Mutating an antibody Fv against a TraR/DksA zinc finger protein

The target is the TraR/DksA C4-type zinc finger protein from Rheinheimera: MLIQREQLQLLQQELQQRLHKLQQDFRQSHSKDGPDQAAERENDEVLQQLETQLAAELYAAEAALDRFDAGRYGLCSRCGQSIAAPRLQALPLTLYCQHCA

The starting Fv, with its heavy chain (HC) and light chain (LC) each numbered sequentially: VH: DVQLQESGPSLVKPSQTLSLTCSVTGDSISSAGWSWIRKFPGNRLEYMGYVTSNGDANYNPSLKSRISITRDTSKNQYYLDLNSVTTEDTATYYCANIELDYWGQGTLVTVSA VL: DIVLTQSPATLSVTPGNSVSLSCRASQSIRKALHWYQQKSHESPRLLIKFANRLESGIPSRFSGSGSGTDFTLSINSVETEDFGMYFCQQVKGNPYTFGGGTKLEIK

Folding the sequences together gives this model.
């Protein structure tokens, strides 16, 4: 069964909401009293890494929607062949077929 | 790294077939997709089409009746054939991979009587 | 075909200043827009994919923005090697199409 545009759009919306919530939490993550700056720094580094990962996934979801609207979703970006349907079900944001990955 | 090099005639007469070769090094032509792009006088670029790793081609609809993109995997080369050329086909022709992050140097082809 | 209109046609800048180049699409292409640089006697060089994804090896002074029909390529603190032609390309429709280019030249 082929991926539908609605599935990609829901994924994009979920990633956008998660990124927005993480950014709100990040703005609120610092202690106002100034205790334990080492713990706050360690937590900030984890949150920044997660934000970077979520931003990358969001870009991939938006790019997948653009490829879908251009009729190119599911075509391998390296070789141009169709990506197998089971692979797209497991990795809906993949740019590459199994052989080019 | 992947390198691409166009070759072919620099002058073609109207009504003839323009034939170009792209020689690829640093990658197997059978493991990727490959494109042709041209740049007209006045800096207008046109995407002409591509061939996939299994030899299927996709063409710009405006060229579909005249264009053929083929390959020879034993020579690691792919080709452009453009039939029935006119002076309006005068351009610099580029080969590139399908993602357009590797380009040849380009070859100028003039169509003139 | 989706038409891309680039403006200005020519942009003169003193090195060290920042510039923005415009690309406008005849219909929404969401983020399906790439940017290329082409210097004299060279082949095009891919700078940015999908409006704002900077390609590996491209200096961070280049950035892209926009969605829908209006797109911008920005160069923060232009360097002398940045002068040349800049083209946008849409990858939503068939065929792919390019803008007419903006020439970035020294003031």
């Amino acid at each position: 069964m082929l991926i539908q545009r609605e599935q990609l759009q829901l994924l994009q919306q979920e990633l956008q909401q998660r990124l927005h919530k993480l950014q709100q939490d990040f703005r609120q993550s610092h202690s106002k009293d100034g205790p334990d700056q080492a713990a706050e720094r360690e937590n900030d580094e984890v949150l920044q890494q997660l934000e970077t990962q979520l931003a990358a996934e969001l870009y991939a979801a938006e790019a997948a929607l653009d490829r879908f609207d251009a009729g190119r979703y599911g075509l391998c970006s390296r070789c141009g062949q169709s990506i197998a349907a089971p692979r797209l079900q497991a990795l809906p944001l993949t740019l590459y077929c199994q052989h080019c990955a | 790294d992947v390198q691409l090099q166009e070759s072919g005639p620099s002058l073609v007469k109207p009504s003839q077939t323009l034939s170009l070769t792209c020689s690829v090094t640093g990658d197997s032509i059978s493991s990727a997709g490959w494109s042709w792009i041209r740049k007209f006088p006045g800096n207008r670029l046109e995407y002409m089409g591509y061939v996939t790793s299994n030899g299927d081609a996709n063409y710009n609809p405006s060229l579909k009746s005249r264009i053929s993109i083929t390959r020879d995997t034993s020579k690691n080369q792919y080709y452009l054939d453009l039939n029935s050329v006119t002076t309006e086909d005068t351009a610099t022709y580029y080969c590139a991979n399908i993602e357009l992050d590797y380009w040849g140097q380009g070859t100028l082809v003039t169509v003139s009587a | 075909d989706i038409v891309l209109t680039q403006s200005p046609a020519t942009l003169s800048v003193t090195p060290g200043n920042s510039v923005s180049l415009s690309c406008r699409a005849s219909q929404s292409i969401r983020k399906a827009l790439h940017w290329y640089q082409q210097k004299s006697h060279e082949s095009p060089r891919l700078l940015i994919k999908f409006a704002n994804r900077l390609e590996s090896g491209i200096p961070s002074r280049f950035s892209g923005s926009g969605s829908g029909t209006d797109f911008t390529l920005s160069i923060n603190s232009v360097e002398t090697e940045d002068f040349g032609m800049y083209f946008c390309q849409q990858v939503k429709g068939n065929p792919y199409t390019f803008g007419g280019g903006t020439k970035l030249e020294i003031k």

All structures and binding effects here are model predictions, and experiments might show otherwise.

Round 1. The starting Fv is the first template and receives HC S53D in CDR-H2. The serine rests against target C79, and their backbones share a hydrogen bond. Following this mutation, the binder is predicted to hold the target less tightly, so the template keeps serine. No reliable pose emerges for the variant. C79 probably helps coordinate zinc, and a carboxylate may be unwelcome beside its electron-rich sulfur.

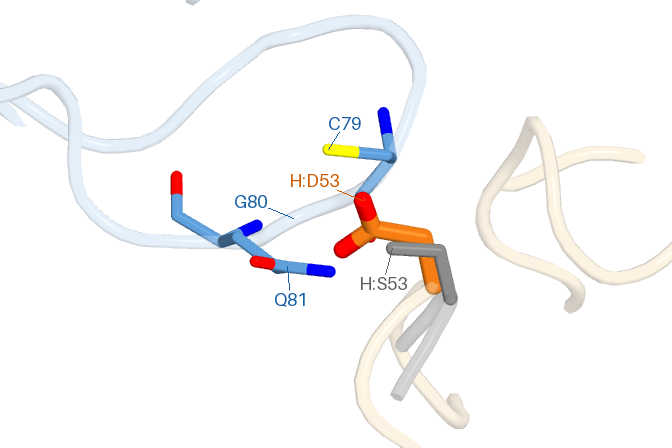
HC S53D overlaid on the template's pose near target C79, G80 and Q81, with the old side chain gray, the new one orange and target residues blue. Each close-up shows one of several predicted models, with close polar atoms joined by dashes; the description keeps to bonds found in a majority of the models.

Round 2. LC K31R changes a CDR-L1 lysine that forms a salt bridge with target E62 and a backbone hydrogen bond to target D66. The binder with this mutation is expected to bind more avidly, and it becomes the template. The arginine lies against D66 and takes over the salt bridge to it from LC R30. LC R53 now engages target E62 and HC E99 pairs with target R67, while LC F50 and LC K92 each lose some packing. The broad guanidinium group may suit this acidic helix better, although the rearranged neighbours could share the credit.

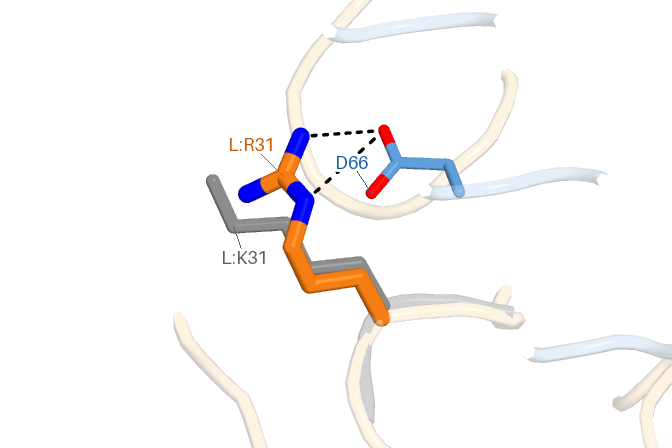
LC K31R beside target D66, with the earlier binder overlaid on the new pose.

Round 3. HC D56T in CDR-H2 is paired with LC K92R in CDR-L3. The aspartate only grazes target Q81, and the lysine hydrogen-bonds to the backbone of target D69. The modelled complex is likely far looser than with the template, and both mutations are dropped. The variant cannot be placed with confidence, so contacts offer no explanation and neither change can be singled out.

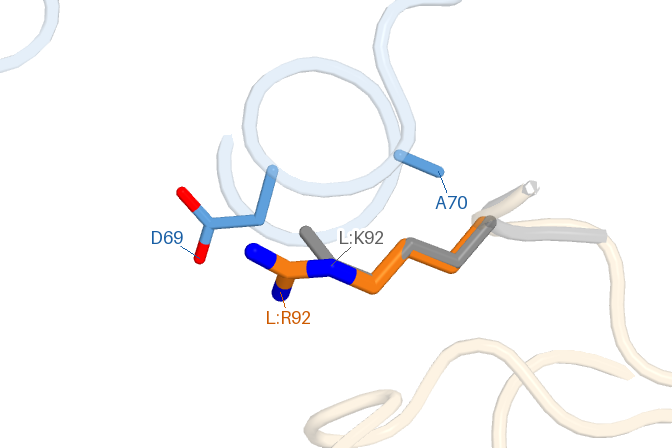
LC K92R overlaid on the template's pose near target D69 and A70.

Round 4. HC D56H alone replaces the same aspartate at the edge of target Q81. The prediction flags this binder as probably looser than the template, which stands. Histidine makes no lasting contact with the target. So small a change in contacts does not explain the loss, though the negative charge may matter at longer range or to the shape of the loop.

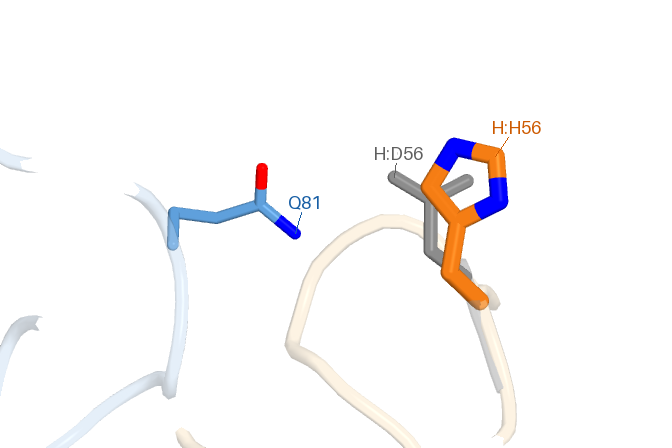
HC D56H beside target Q81.

Round 5. HC S28Y puts an aromatic ring in CDR-H1, where the serine just brushes target R78. In silico, the mutation should leave affinity about the same, and it is not kept. The tyrosine finds no steady partner on the target, which suggests that this peripheral position has room for bulk but no use for it.

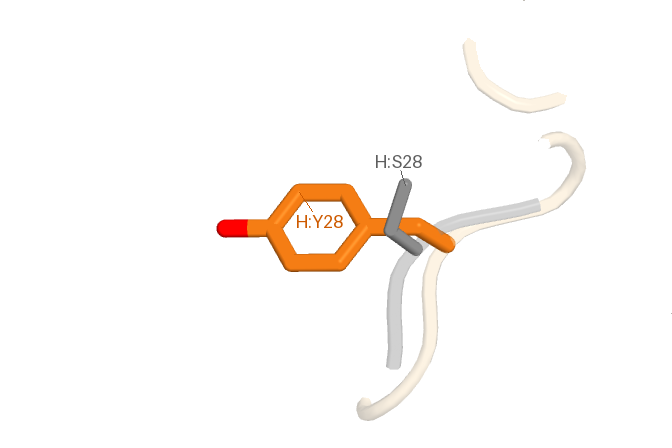
HC S28Y, with no target residue near enough to draw.

Round 6. HC S53P comes with HC E99D in CDR-H3. The serine bonds backbone to backbone with target C79, while the glutamate pairs with target R67 and rests on target S77. If both are introduced, binding is predicted to weaken, so the template is unchanged. Proline lies against target C79 and Q81 but loses the hydrogen bond, as might be expected of a residue with no amide hydrogen. The shorter aspartate loses the salt bridge and scarcely reaches S77. Either loss could account for the result.

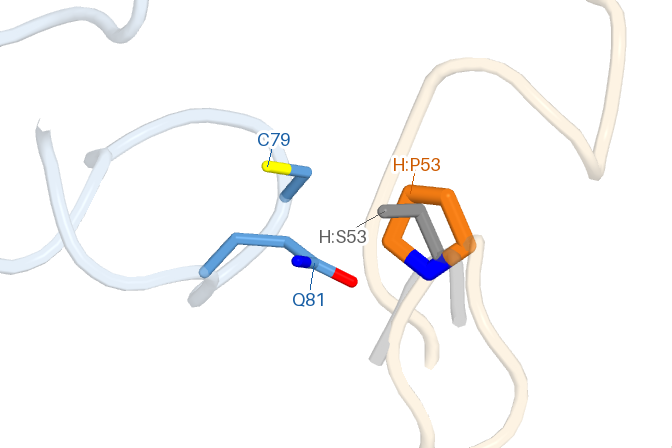
HC S53P beside target C79 and Q81.

Round 7. HC D56Q and LC R31I replace the aspartate near target Q81 and the arginine paired with target D66. Following these mutations, the binder is expected to bind less tightly, and neither is retained. The glutamine has no stable contact, the isoleucine leans on target Y59, and the pose shifts. LC R30 regains D66 and HC S53 bonds to Q81, but HC S31 and HC A32 lose contacts with target R78. Removing the arginine's salt bridge plausibly unsettles the docking, though its effect is not isolated.

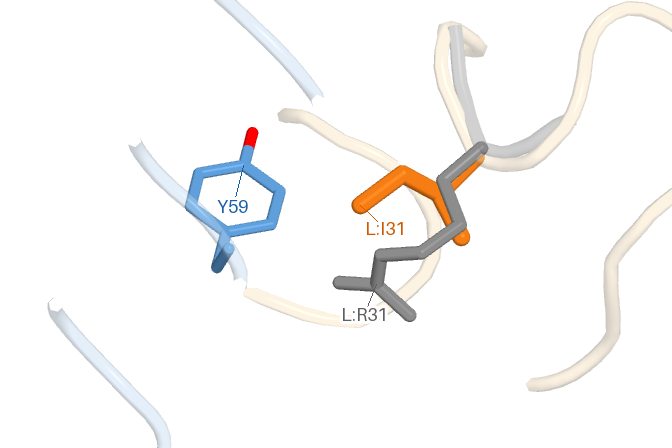
LC R31I beside target Y59, with the earlier binder overlaid on the new pose.

Round 8. HC G33L in CDR-H1 is combined with HC S53D. The glycine and serine make main-chain hydrogen bonds with the backbones of target R78 and C79, respectively. The binder with this pair is predicted to bind far less avidly than the template and is set aside. It has no dependable pose. The aspartate is already unfavorable alone, and leucine may add crowding where glycine lets the two backbones approach closely.

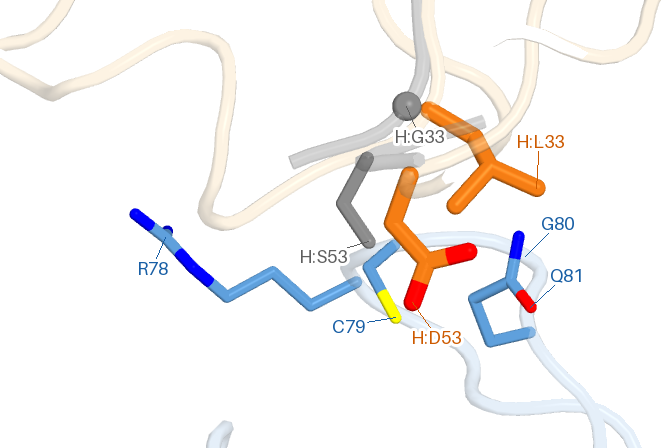
HC G33L and HC S53D overlaid on the template's pose near target R78, C79, G80 and Q81.

Round 9. HC I29V in CDR-H1 accompanies HC T52I in CDR-H2. HC I29 has no steady target contact, whereas the threonine sits against target G80 and Q81 and hydrogen-bonds to the latter. The computed complex is likely tighter, and both mutations enter the template. HC V29 still makes no lasting contact, and HC I52 keeps the packing without the hydrogen bond. HC S53 gains a bond to Q81 as HC N54 loses one. A larger nonpolar side chain may cover the surface at G80 better, but an indirect contribution from the valine cannot be excluded.

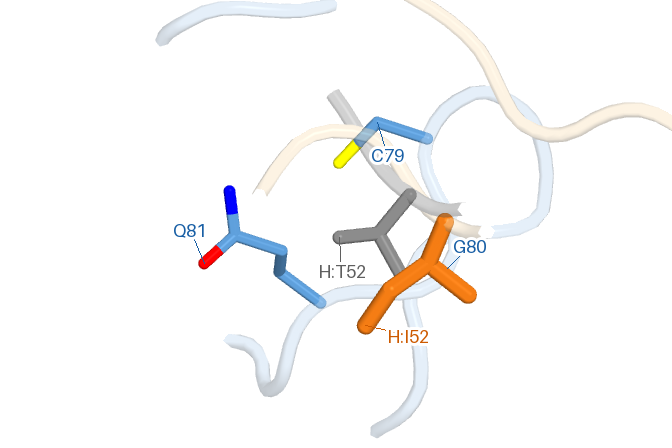
HC T52I beside target C79, G80 and Q81.

Round 10. HC I98L in CDR-H3 is made with LC Y96F in CDR-L3. The isoleucine skims target S77, R78 and G80, and the tyrosine barely meets target R72. The prediction flags the pair as probably tighter, and this variant becomes the template. Leucine lightly touches the whole target stretch from C76 to G80, while phenylalanine settles against R72. That arginine gains a hydrogen bond with the LC V91 backbone and loses a salt bridge to HC E99. Removing the hydroxyl may let R72 lie closer to the ring, although the leucine could also contribute.

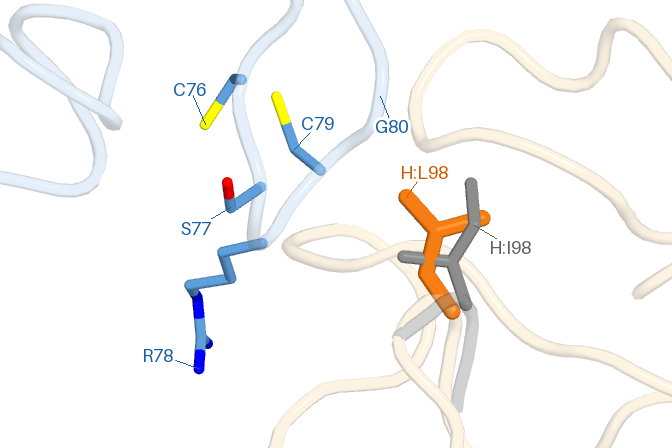
HC I98L beside the target loop from C76 to G80.

Round 11. LC L54K adds a charge in CDR-L2, at a leucine with no steady target contact. In silico, it should not appreciably alter affinity, and the template keeps leucine. The lysine also fails to engage the target, so a positive charge seems to offer little without a partner within reach.

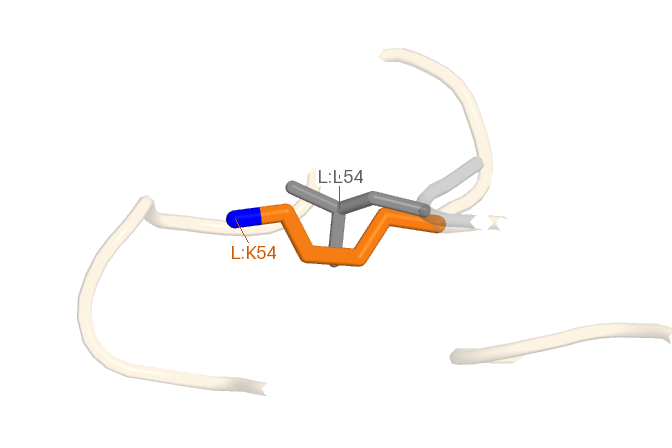
LC L54K, with no target residue near enough to draw.

Round 12. HC A32I and LC V91L enlarge a CDR-H1 alanine lying against target R78 and a CDR-L3 valine whose backbone bonds to target R72. If both are introduced, binding is predicted to weaken greatly, so neither is kept. Isoleucine still touches R78, but the bond from the HC S31 backbone to that arginine disappears. Leucine loses the R72 bond and only grazes target A70 and R72. Extra bulk probably displaces these backbone contacts, at a cost that a new salt bridge from LC R53 to target E62 does not offset.

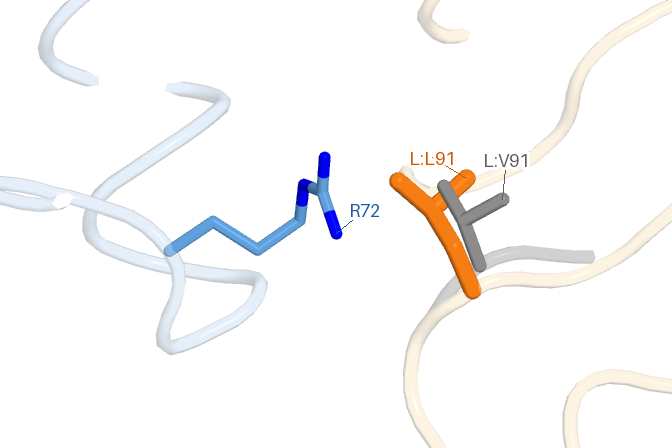
LC V91L beside target R72.

Round 13. LC A32V alters a CDR-L1 alanine in faint contact with target A70. Following this mutation, the binder is predicted to bind less tightly, and alanine stays. Valine presses against target D69 and A70, but LC K92 loses its hydrogen bond to the D69 backbone. The branched side chain may act as a wedge, adding packing at the expense of a more useful polar contact.

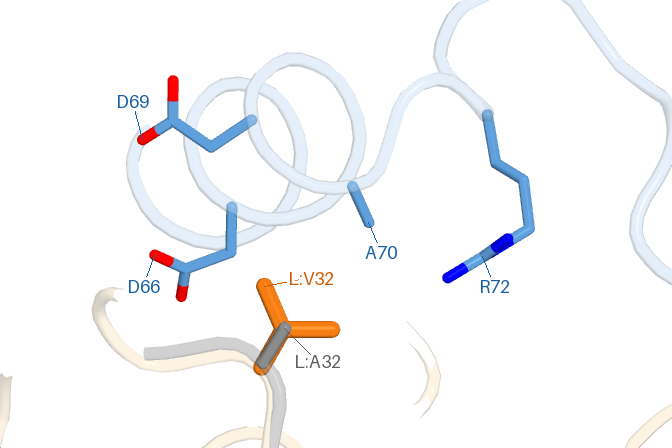
LC A32V among target D66, D69, A70 and R72.

Round 14. HC S31R is paired with LC K92D. The CDR-H1 serine bonds through its backbone to target R78, and the lysine bonds to the backbone of target D69. The binder with both is expected to bind less avidly than the template, which remains. The arginine preserves the backbone bond but brings a like charge close to R78. The aspartate hardly touches D69, and LC R30 trades its salt bridge with D69 for a bond to that residue's backbone. Repulsion at either site is a reasonable explanation.

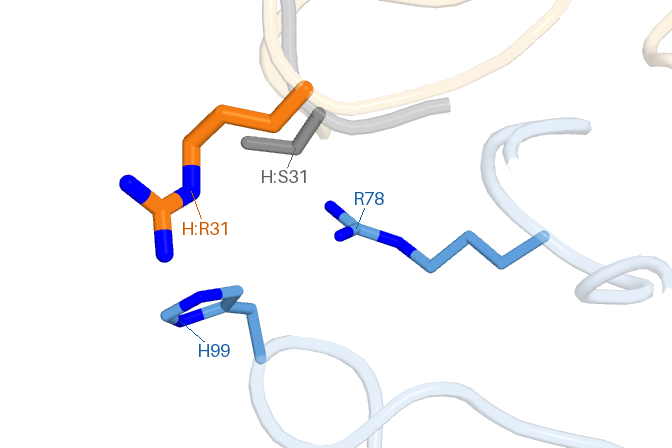
HC S31R beside target R78 and H99.

Round 15. HC A32T and HC N54Y change the alanine against target R78 and a CDR-H2 asparagine against target Q81. The modelled complex is likely much looser than with the template, and the pair is discarded. No trustworthy pose is available to show why. Both replacements are larger, so crowding along the target loop is possible, but neither is tested alone.

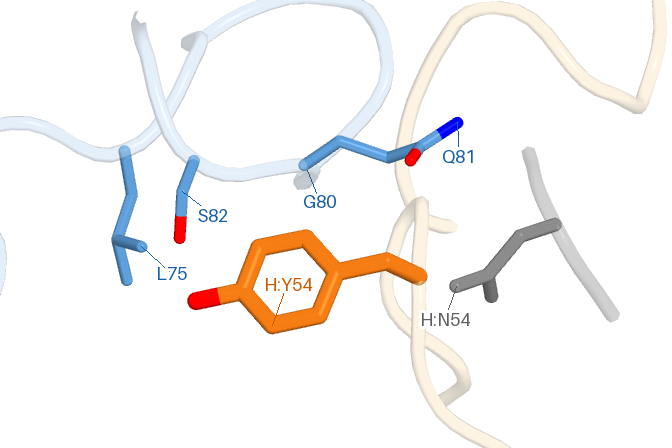
HC N54Y overlaid on the template's pose near target L75, G80, Q81 and S82.

Round 16. LC R53L comes with LC V91K. The CDR-L2 arginine lies across target Y59, E62 and A63, bonds to the E62 backbone and forms a salt bridge with target D66. The valine's backbone bonds to target R72. The prediction flags this variant as probably looser, so the template holds. Lysine preserves the R72 bond, but leucine keeps none of the arginine's contacts. HC E99 also leaves target R67 for target Y96. Loss of the arginine is the likelier cause, though the pairing leaves this uncertain.

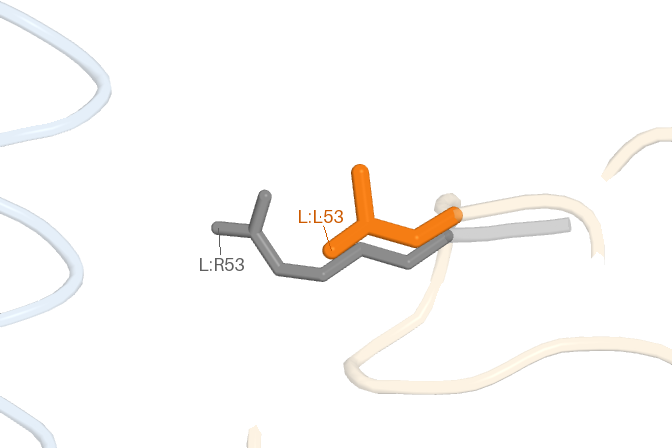
LC R53L, with the earlier binder overlaid on the new pose and no target residue near enough to draw.

Round 17. HC S53D is combined with LC K92M. The serine now hydrogen-bonds to target Q81 as well as the C79 backbone, and the lysine still bonds to the backbone of target D69. In silico, the pair should lower affinity sharply, and it is not carried forward. The pose is too uncertain to interpret. Aspartate may again sit poorly beside C79, and methionine cannot replace the hydrogen bond donated by a lysine side chain.

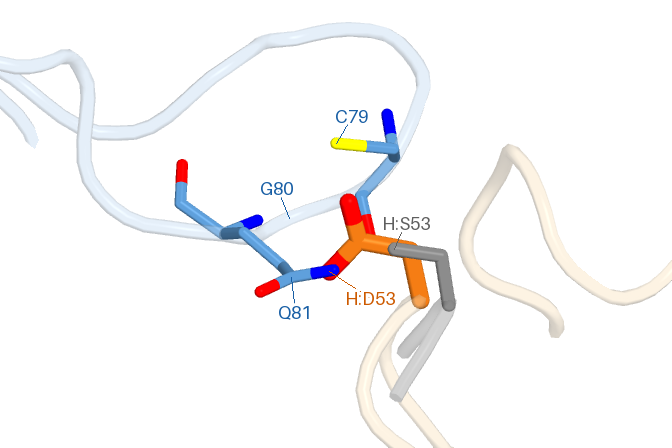
HC S53D overlaid on the template's pose near target C79, G80 and Q81.

Round 18. LC A32I and LC R53H replace the alanine near target A70 and the arginine spanning target Y59, E62, A63 and D66. If both are introduced, binding is predicted to weaken greatly, and the template is retained. Isoleucine rests on D66, where LC R31 loses its packing, and histidine reaches only Y59. HC E99 again leaves target R67 for target Y96, while LC R30 gains a salt bridge to D66. Crowding at LC 32 and lost reach and charge at LC 53 may compound each other.

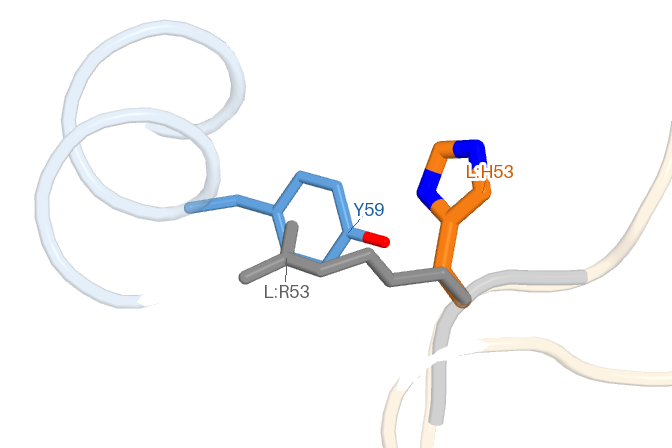
LC R53H beside target Y59, with the earlier binder overlaid on the new pose.

The best design is the template from round 10, carrying HC I29V, T52I and I98L with LC K31R and Y96F. It is predicted to bind far better than the starting Fv, and its interface is modelled with moderate confidence.

Its sequence is: VH: DVQLQESGPSLVKPSQTLSLTCSVTGDSVSSAGWSWIRKFPGNRLEYMGYVISNGDANYNPSLKSRISITRDTSKNQYYLDLNSVTTEDTATYYCANLELDYWGQGTLVTVSA VL: DIVLTQSPATLSVTPGNSVSLSCRASQSIRRALHWYQQKSHESPRLLIKFANRLESGIPSRFSGSGSGTDFTLSINSVETEDFGMYFCQQVKGNPFTFGGGTKLEIK

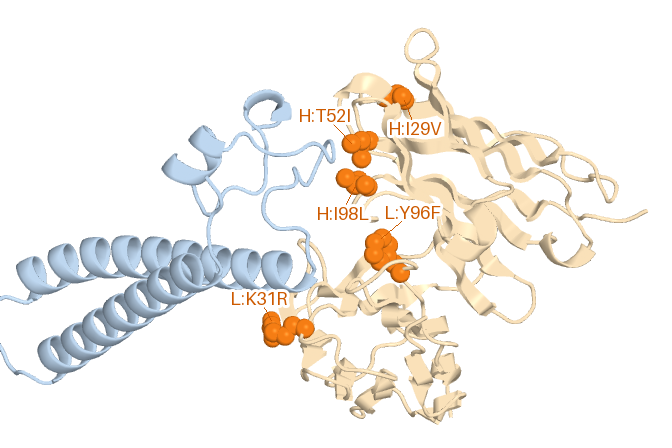
The whole final complex, with the target pale blue, the binder pale orange and the side chains that differ from the start as orange spheres.

The predictions favor a binder that fits closely along the target loop from S77 to Q81. HC D27 supplies an acid for target R78, while the backbones of HC S31, G33 and S53 hydrogen-bond to target R78 and C79. Small residues are preferred at HC 31 to 33, along with serine at HC 53. Isoleucine at HC 52 and leucine at HC 98 appear to suit the surface around target G80, though each arrives with a second mutation.

On the acidic target helix, the predictions favor long, basic side chains: arginine at LC 31 and LC 53 for target D66, and LC R30 and LC K92 for target D69. Glutamate at HC 99 has the reach to pair with target R67, and LC F96 and the LC V91 backbone hold target R72.

They disfavor aspartate at HC 53, extra bulk at LC 32 and, for unclear reasons, replacement of HC D56. Paired mutations also caution against enlarging HC A32, HC G33, HC N54 or LC V91, removing the arginines that face target D66, and placing like charges beside target R78 or D69.